# Supplementary Note: Computed substitutions in an antibody Fv against an HTH araC/xylS-type domain

The target is an HTH araC/xylS-type domain-containing protein from Chitinophagaceae, and the sequence shown may be one domain of it. Domains of this family typically bind DNA through helix-turn-helix motifs.

Target sequence: MTNHNHYTLYVLQAVELVKQQIETDPFKHRMCKELLELITPVNRKILEKAFKELYGYRIKAYQVKQRLAFSKNYLQEGMPVKRVAAKCYYRSQSAYCTAFKKEFGLTPTEWIRIIIQRTPPMLN

The binder is an antibody Fv, with heavy-chain residues prefixed H: and light-chain residues L:, each chain numbered sequentially.

Starting design: VH: QVQLVESGGVVVQPGGSLRLSCAASGFTFSDYYMHWVRQAPGKGLEWVSLINPDGGGAHYSDSVKGRFTISRDNSKNSLYLQMNSLRTEDTALYYCAKDDYEKGRDTGLAAWGQGTLVTVSS VL: QSVLTQPPSASGTPGQRVTISCSGSSANGVLKTANWYQHLPGTAPKLLIYSNNKRPSGVPDRFSGSKSGTSASLAISGLQSEDEADYYCAALARNFAWVFGGGTKLTVL

Structure prediction before any mutation:
């Protein structure tokens, strides 16, 4: 794989590991700082610069994006929106719904309705 | 040019503590990751620990995690290894190593000291 | 314990080409980049190869490295008596530990 950004192996491995950890389990660490300190010795300023240059997001923004995407699975399984909001570390259901709408263009409730409409009716 | 000189290796009893030092010269010490690597008698090289340039990030091998602490003092160009709860299997020649950091290149552990011997025995 | 496996010994006669293998274990993923060290007991280890196949300044071009999949190889061509030493492969693991192979004792016959 050709890399046009001339970062060291530590930096390249750190950004890859951070990205993979966030994609695998975006809820494992409440705070981005906890994730970064536990899994890499790379200085945070260097890590943030490289992550932004290679993947186009600040690390926290990517974490939030992945949490919102994963939260769709909980909604589809029938978890109440209030409980999903807490699982995503939002202070309130309202804050979660606002962030969800900003990311996906519709509220969690609206998104659930679309999923229900596409599901075949249950047979009696 | 690049010089790394380890010191502090002595004979200690199991359960004891010991602090190793590594004096660095010939390069800008505060720019580089630094490592400890050890070699037990008759055995191969075993990586022990690393510390980042500012001293804020460190990682350890599972064999020493919780017992050893790596640190650095950039104003003194010095690297340290605090070893607690020493065991007979910690007996080894301990090397200090400089990790070369260059854009576009990563040579890893490029420059090493000659080591300091730690013997853990009753 | 080591996740990098090397043969415990290798031998050759002066002028021959000798290769030393290094393979990763399945436990912690794939060997991505490999370094090779020459070590004479009582001296500091010397970096021979970094990033799979690159030589630091001052290392003769008769030392070469390669990587294929999860395996790396050190080749020494034109073997000389002073090449008799221990050789270690090393790699940076995903958890930021450097991992060394068990070492290969090279004898020049």
């Amino acid at each position: 794989m050709t890399n046009h950004n001339h970062y060291t192996l530590y930096v390249l491995q750190a950004v890859e590991l951070v990205k993979q950890q966030i994609e695998t389990d975006p809820f494992k660490h409440r705070m981005c700082k906890e994730l970064l300190e536990l899994i890499t010795p790379v200085n945070r300023k260097i890590l943030e610069k490289a992550f932004k240059e290679l993947y186009g997001y600040r690390i926290k923004a990517y974490q939030v994006k992945q949490r919102l995407a994963f939260s769709k699975n909980y909604l589809q399984e029938g978890m109440p929106v209030k409980r999903v909001a807490a699982k995503c570390y939002y202070r309130s259901q309202s804050a979660y719904c606002t962030a969800f709408k900003k990311e996906f263009g519709l509220t969690p409730t609206e998104w659930i309705r679309i999923i229900i409409q596409r599901t075949p009716p249950m047979l009696n | 040019q690049v010089q790394l000189v380890e010191s502090g290796g002595v004979v200690v009893q199991p359960g004891g503590s010991l602090r190793l030092s590594c004096a660095a010269s010939g390069f800008t010490f505060s720019d580089y990751y630094m490592h400890w690597v050890r070699q037990a008698p008759g055995k191969g090289l075993e990586w022990v620990s690393l510390i980042n340039p500012d001293g804020g990030g460190a990682h350890y091998s599972d064999s020493v995690k919780g017992r050893f602490t790596i640190s650095r003092d950039n104003s003194k160009n010095s690297l340290y290894l605090q070893m607690n709860s020493l065991r007979t299997e910690d007996t080894a020649l301990y090397y200090c190593a400089k990790d070369d950091y260059e854009k576009g290149r990563d040579t890893g552990l490029a420059a090493w000291g000659q080591g300091t011997l730690v013997t853990v025995s009753s | 314990q080591s996740v990098l496996t090397q043969p415990p010994s290798a031998s050759g006669t002066p002028g021959q080409r000798v290769t030393i293998s290094c393979s990763g274990s399945s436990a912690n993923g794939v060997l991505k980049t490999a370094n090779w060290y020459q070590h004479l007991p009582g001296t500091a280890p010397k970096l021979l190869i970094y990033s799979n196949n690159k030589r630091p300044s001052g290392v003769p071009d008769r030392f070469s490295g390669s990587k294929s999949g999860t395996s790396a190889s050190l080749a020494i061509s034109g073997l000389q008596s002073e090449d008799e030493a221990d050789y270690y492969c090393a790699a940076l693991a995903r958890n930021f530990a450097w991992v060394f192979g068990g070492g290969t004792k090279l004898t020049v016959l």

The modelled site combines helical residues, among them Leu9, Tyr10, Gln13, Ala14, Glu16 and Leu17, with a loop containing Thr40, Pro41 and Asn43. In the starting model, Tyr10 and Pro41 receive contacts from both chains. H:His35, H:Asp99 and L:Trp98 hydrogen-bond to Tyr10, L:Phe96 lies against both residues, and L:Lys32 forms a salt bridge with Glu16.

Structures and effects alike are computed, not measured: each effect comes from comparing the interface scores that a structure prediction model gives to two designs. Whether any design binds in reality is unknown. Each design below is compared with the baseline, the best design up to that point.

**1.** As a result of H:K103R, predicted affinity increases. The substitution is in CDR-H3 and becomes part of the baseline. H:Lys103 rests against target His6, whereas H:Arg103 makes only marginal contact with it. Both side chains are long and positively charged, so the change is conservative, and the local contacts do not explain the gain.

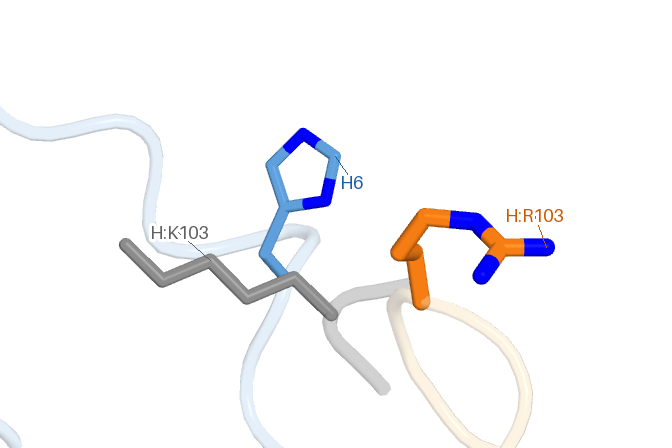
Close-up of H:K103R near target His6, with the old side chain in gray, the new one in orange and the target in blue. In every panel, a dashed line is a polar contact in that particular model; the discussion ignores those that don't recur across predictions.

**2.** With L:F96R applied, binding to the target is presumably much reduced, and the baseline stands. In CDR-L3, L:Phe96 packs against target Tyr10, Gln13, Ala14, Ile39, Thr40 and Pro41. L:Arg96 has no reliably modelled placement. A likely reason is that a long, charged side chain is a poor substitute for an aromatic ring in a largely nonpolar setting.

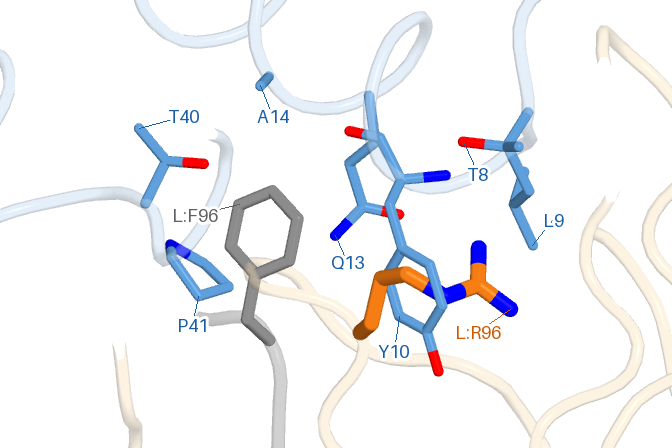
Close-up of L:F96R, laid onto the earlier design's pose, with target Tyr10, Gln13, Ala14 and Pro41 among the residues drawn.

**3.** Here is the call for L:F96N: predicted binding is flat, and the baseline is kept. The broad packing of L:Phe96 gives way to a smaller set of contacts. L:Asn96 packs against target Tyr10 and Pro41 and hydrogen-bonds to Gln13 and to the backbone of Tyr10, while the backbone hydrogen bond from L:Arg94 to Gln13 is lost. Plausibly, the new polar contacts offset the lost packing, which a small, uncharged side chain allows.

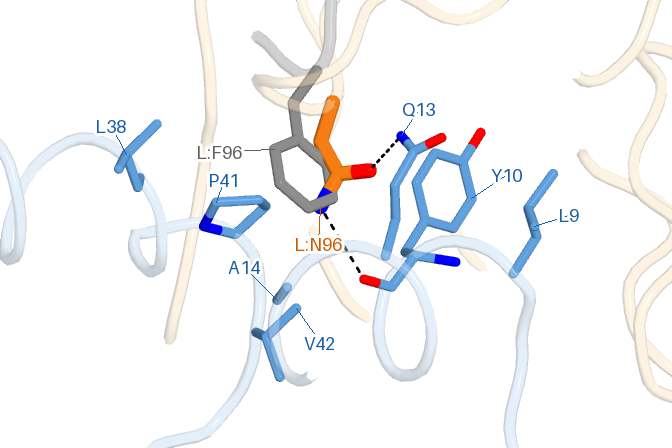
Close-up of L:F96N, with target Tyr10, Gln13 and Pro41 among the residues drawn.

**4.** The H:Y33M variant is predicted to engage the target more strongly than the baseline does, and the substitution is carried forward. In CDR-H1, H:Tyr33 packs against target Tyr10, and H:Met33 packs against both Tyr10 and Pro41. Elsewhere, H:Tyr101 gains a backbone hydrogen bond to Thr8, a side-chain hydrogen bond to the backbone of Asn43 and packing on Val42. Methionine is nonpolar and flexible, which may suit this pair of target residues.

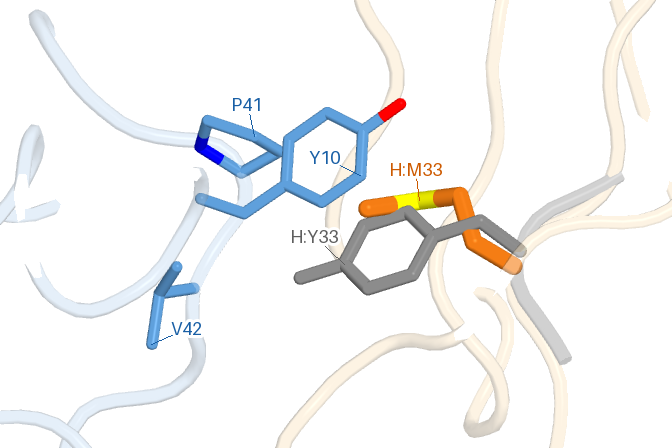
Close-up of H:Y33M, with target Tyr10, Pro41 and Val42 drawn.

**5.** In this model, L:R94S appears to leave the binder no better or worse at binding the target, so the baseline is unchanged. In CDR-L3, L:Arg94 makes a backbone hydrogen bond to target Gln13 and another hydrogen bond to Gln20. L:Ser94 keeps the first and loses the second. The contact with Gln20 therefore seems dispensable, while the retained one does not depend on the arginine side chain.

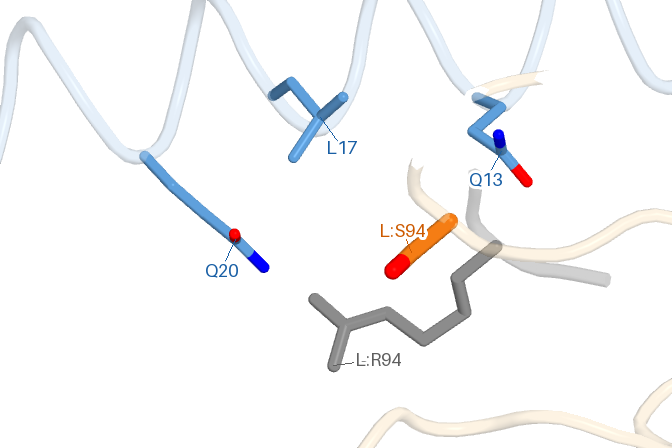
Close-up of L:R94S, with target Gln13, Leu17 and Gln20 drawn.

**6.** Carrying H:L50Y, the binder is, in relation to the baseline, predicted to be severely impaired in binding, and the substitution is dropped. H:Leu50, in CDR-H2, packs against target Pro41. H:Tyr50 has no dependable position in the model. Tyrosine is larger than leucine and carries a polar hydroxyl, so a lack of room beside Pro41 is one possible cause.

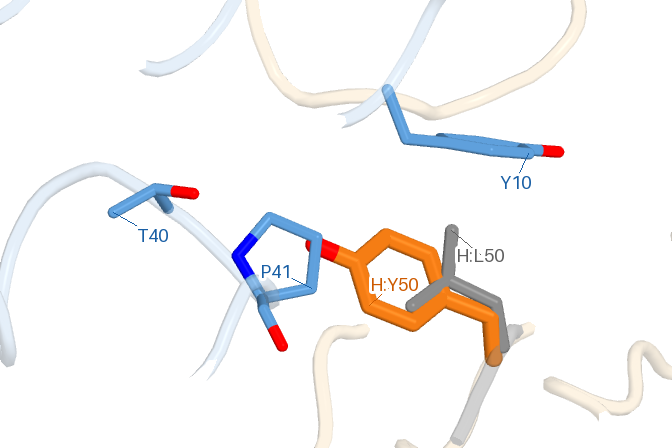
Close-up of H:L50Y, laid onto the earlier design's pose, with target Tyr10, Thr40 and Pro41 drawn.

**7.** As a result of H:D99L, predicted affinity falls sharply, and the baseline remains. In CDR-H3, H:Asp99 both hydrogen-bonds to target Tyr10 and packs against it. H:Leu99 cannot be placed with confidence. Leucine has no polar group in its side chain, so the loss of the hydrogen bond to Tyr10 probably contributes.

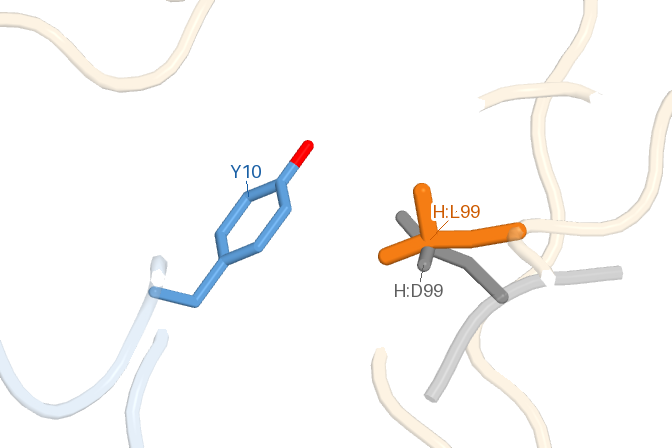
Close-up of H:D99L, with target Tyr10 drawn.

**8.** With L:R94H applied, binding to the target is presumably maintained, without displacing the baseline. As with serine at this position, L:His94 retains the backbone hydrogen bond to target Gln13 and gives up the contact with Gln20. H:Asp106 also loses its packing on Leu9. The result again suggests that the backbone contact matters more here than the arginine side chain.

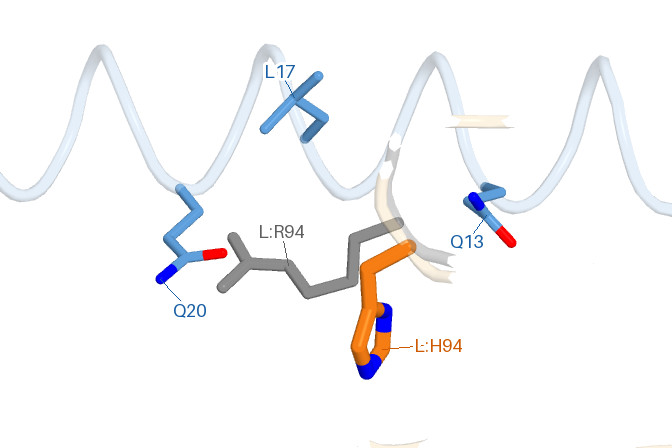
Close-up of L:R94H, with target Gln13, Leu17 and Gln20 drawn.

**9.** Here is the call for L:L92P/L:W98L: predicted binding is far down, and neither substitution is kept. In CDR-L3, L:Leu92 packs against target Leu9, Tyr10 and Gln13, while L:Trp98 hydrogen-bonds to Tyr10. Neither replacement has a trustworthy placement. Leucine at L:98 cannot make a side-chain hydrogen bond, which may account for part of the loss, but the pair does not show how much each change contributes.

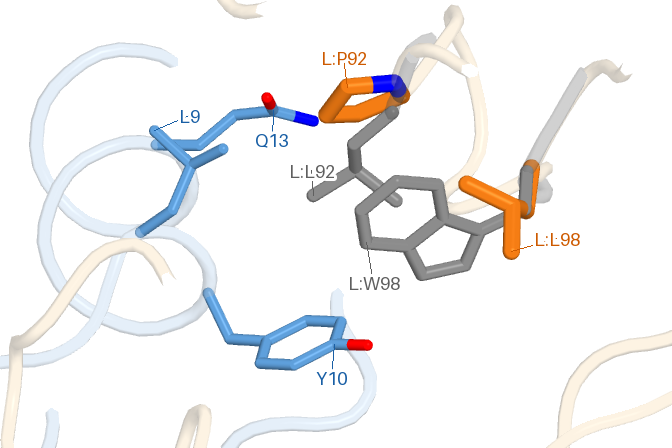
Close-up of L:L92P/L:W98L, laid onto the earlier design's pose, with target Leu9, Tyr10 and Gln13 drawn.

**10.** The L:R94F variant is predicted to engage the target far less strongly than the baseline does, and it is set aside. L:Phe94 makes only slight contact with target Gln13 and Leu17, and the backbone hydrogen bond to Gln13, which serine and histidine preserve, is gone. On the heavy chain, H:Asp54 loses its hydrogen bond to Asn43, and H:His59 its packing on Thr40 and Pro41. A bulky, hydrophobic side chain appears ill suited to this polar spot.

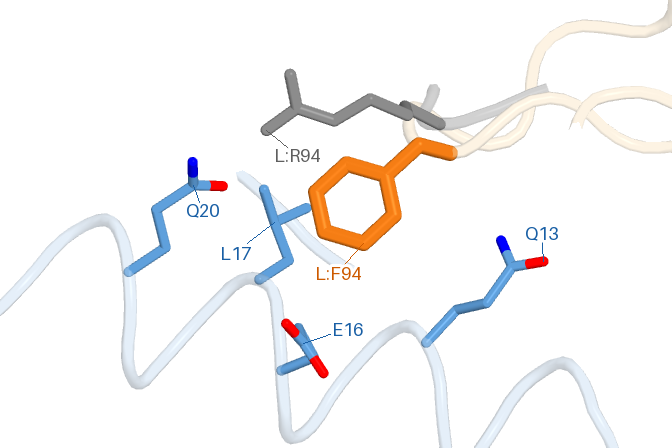
Close-up of L:R94F, with target Gln13, Glu16, Leu17 and Gln20 drawn.

**11.** In this model, H:E102L appears to leave the binder much worse at binding the target, and the baseline is retained. In CDR-H3, H:Glu102 forms a salt bridge with target Lys49, packs against Tyr7 and Ile46, and shares a backbone-to-backbone hydrogen bond with Thr8. H:Leu102 has no confident placement. Leucine is uncharged and cannot replace the salt bridge, a probable part of the loss.

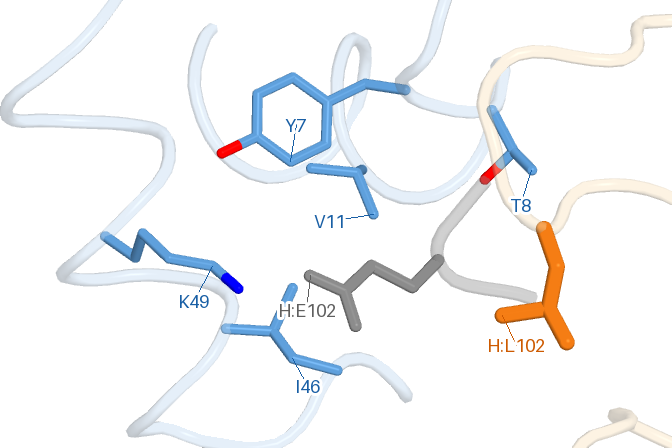
Close-up of H:E102L, laid onto the earlier design's pose, with target Tyr7, Thr8, Ile46 and Lys49 among the residues drawn.

**12.** Carrying L:L92Y, the binder is, in relation to the baseline, predicted to be strongly impaired in binding, and leucine stays. L:Leu92 packs against target Leu9, Tyr10 and Gln13, and L:Tyr92 is not modelled reliably in its place. The larger, more polar tyrosine may not fit where the compact, nonpolar leucine does.

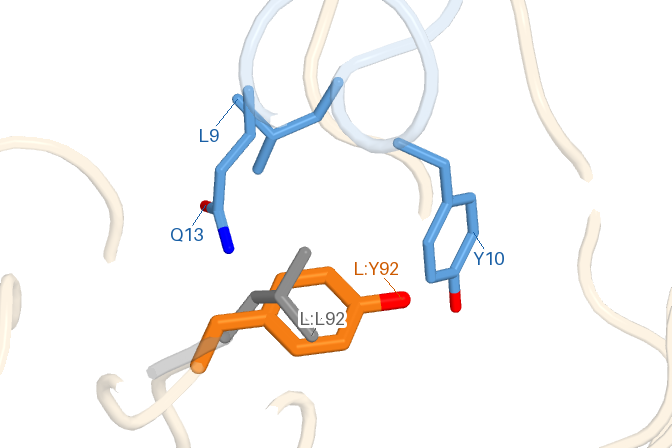
Close-up of L:L92Y, laid onto the earlier design's pose, with target Leu9, Tyr10 and Gln13 drawn.

**13.** As a result of H:D99E/L:R94I, predicted affinity decreases greatly, and both substitutions are discarded. H:Glu99 still hydrogen-bonds to and packs on target Tyr10, and L:Ile94 keeps the backbone hydrogen bond to Gln13 while adding packing on Leu17. The binding pose nevertheless shifts. H:His35 loses its hydrogen bond to Tyr10, H:Asp54 its bond to Asn43 and H:Tyr101 its backbone bond to Thr8, despite new contacts from H:Arg105 and H:Thr107. These losses fit the decline, but cannot be assigned to either substitution.

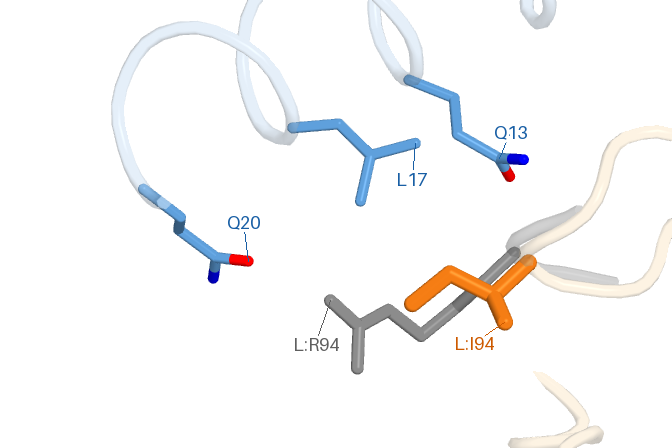
Close-up of L:R94I, with target Gln13, Leu17 and Gln20 drawn.

**14.** With H:L50P/H:R105P applied, binding to the target is presumably enhanced, and both prolines enter the baseline. H:Leu50 packs on target Pro41, but H:Pro50 makes no steady contact. At H:105, in CDR-H3, neither arginine nor proline does. L:Thr33 gains packing on Leu9, while H:His59 loses its packing on Thr40 and H:Tyr101 its packing on Val42. The contacts do not explain the gain, and the two changes are not separated.

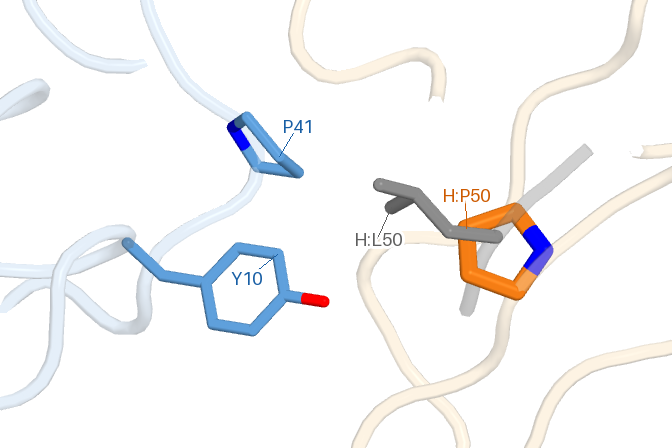
Close-up of H:L50P, with target Tyr10 and Pro41 drawn.

**15.** Here is the call for H:D100Y: predicted binding is far down, and the baseline is unchanged. H:Asp100, in CDR-H3, only grazes target Thr8 and Tyr10, and H:Tyr100 has no steady contact. The pose shifts, costing the hydrogen bond from H:Asp54 to Asn43 and those from H:Tyr101 to Thr8 and the backbone of Asn43. New contacts with Asn5, Leu9 and Gln13 do not appear to compensate. The much greater bulk of tyrosine may disturb the loop.

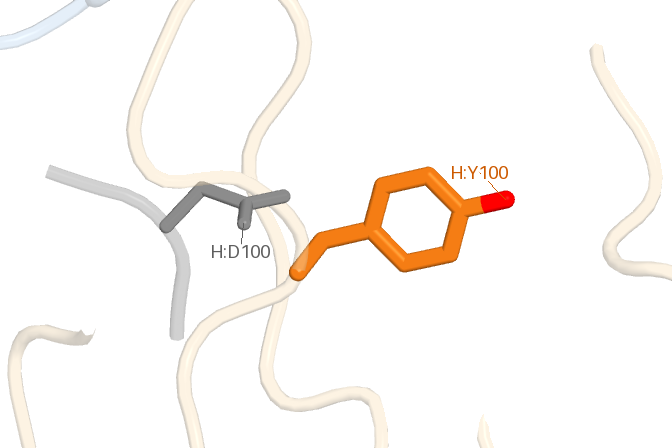
Close-up of H:D100Y, with the old binder laid onto the new pose and no target residue close enough to be drawn.

The best design overall therefore carries H:K103R, H:Y33M, H:L50P and H:R105P.

Final design: VH: QVQLVESGGVVVQPGGSLRLSCAASGFTFSDYMMHWVRQAPGKGLEWVSPINPDGGGAHYSDSVKGRFTISRDNSKNSLYLQMNSLRTEDTALYYCAKDDYERGPDTGLAAWGQGTLVTVSS VL: QSVLTQPPSASGTPGQRVTISCSGSSANGVLKTANWYQHLPGTAPKLLIYSNNKRPSGVPDRFSGSKSGTSASLAISGLQSEDEADYYCAALARNFAWVFGGGTKLTVL

It is predicted to bind far better than the starting design, through an interface modelled with moderate confidence. H:Arg103 now packs on target His6 and Tyr7, hydrogen-bonds to Tyr7 and forms a salt bridge with Glu53.

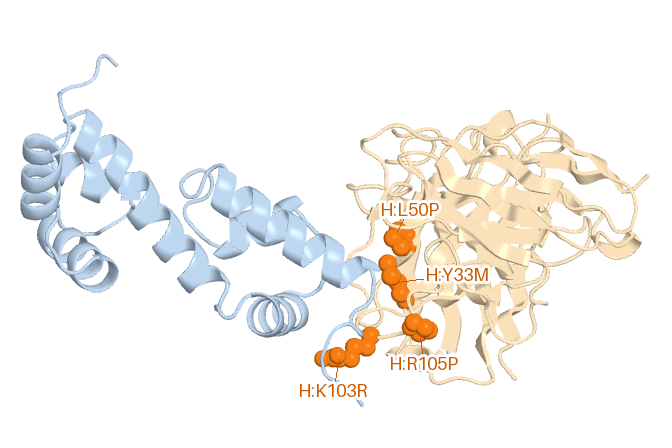
The whole final complex, with the target in pale blue, the binder in pale orange and the side chains that differ from the start as orange spheres.

**What this target wants from a binder.** The predictions favor a CDR-H3 that keeps acids at H:99 and H:102, facing target Tyr10 and Lys49. Leucine is strongly disfavored at both, and glutamate at H:99 remains unresolved because it was tried only alongside another change. Arginine is preferred to lysine at H:103, and tyrosine is best avoided at H:100. Near Tyr10 and Pro41, methionine is favored over tyrosine at H:33. Tyrosine is strongly disfavored at H:50, where proline is acceptable at least together with proline at H:105. In CDR-L3, L:92 calls for leucine rather than tyrosine. L:96 accepts phenylalanine or asparagine, but not arginine. L:94 tolerates arginine, serine or histidine, all of which keep the backbone bond to Gln13, but not phenylalanine. Isoleucine there, and the need for tryptophan at L:98, remain open because each was tested only in a pair. H:His35, H:Asn52, H:Asp54 and L:Lys32 also make polar contacts in the final model, and keeping them is a sensible default, though no substitution tests them.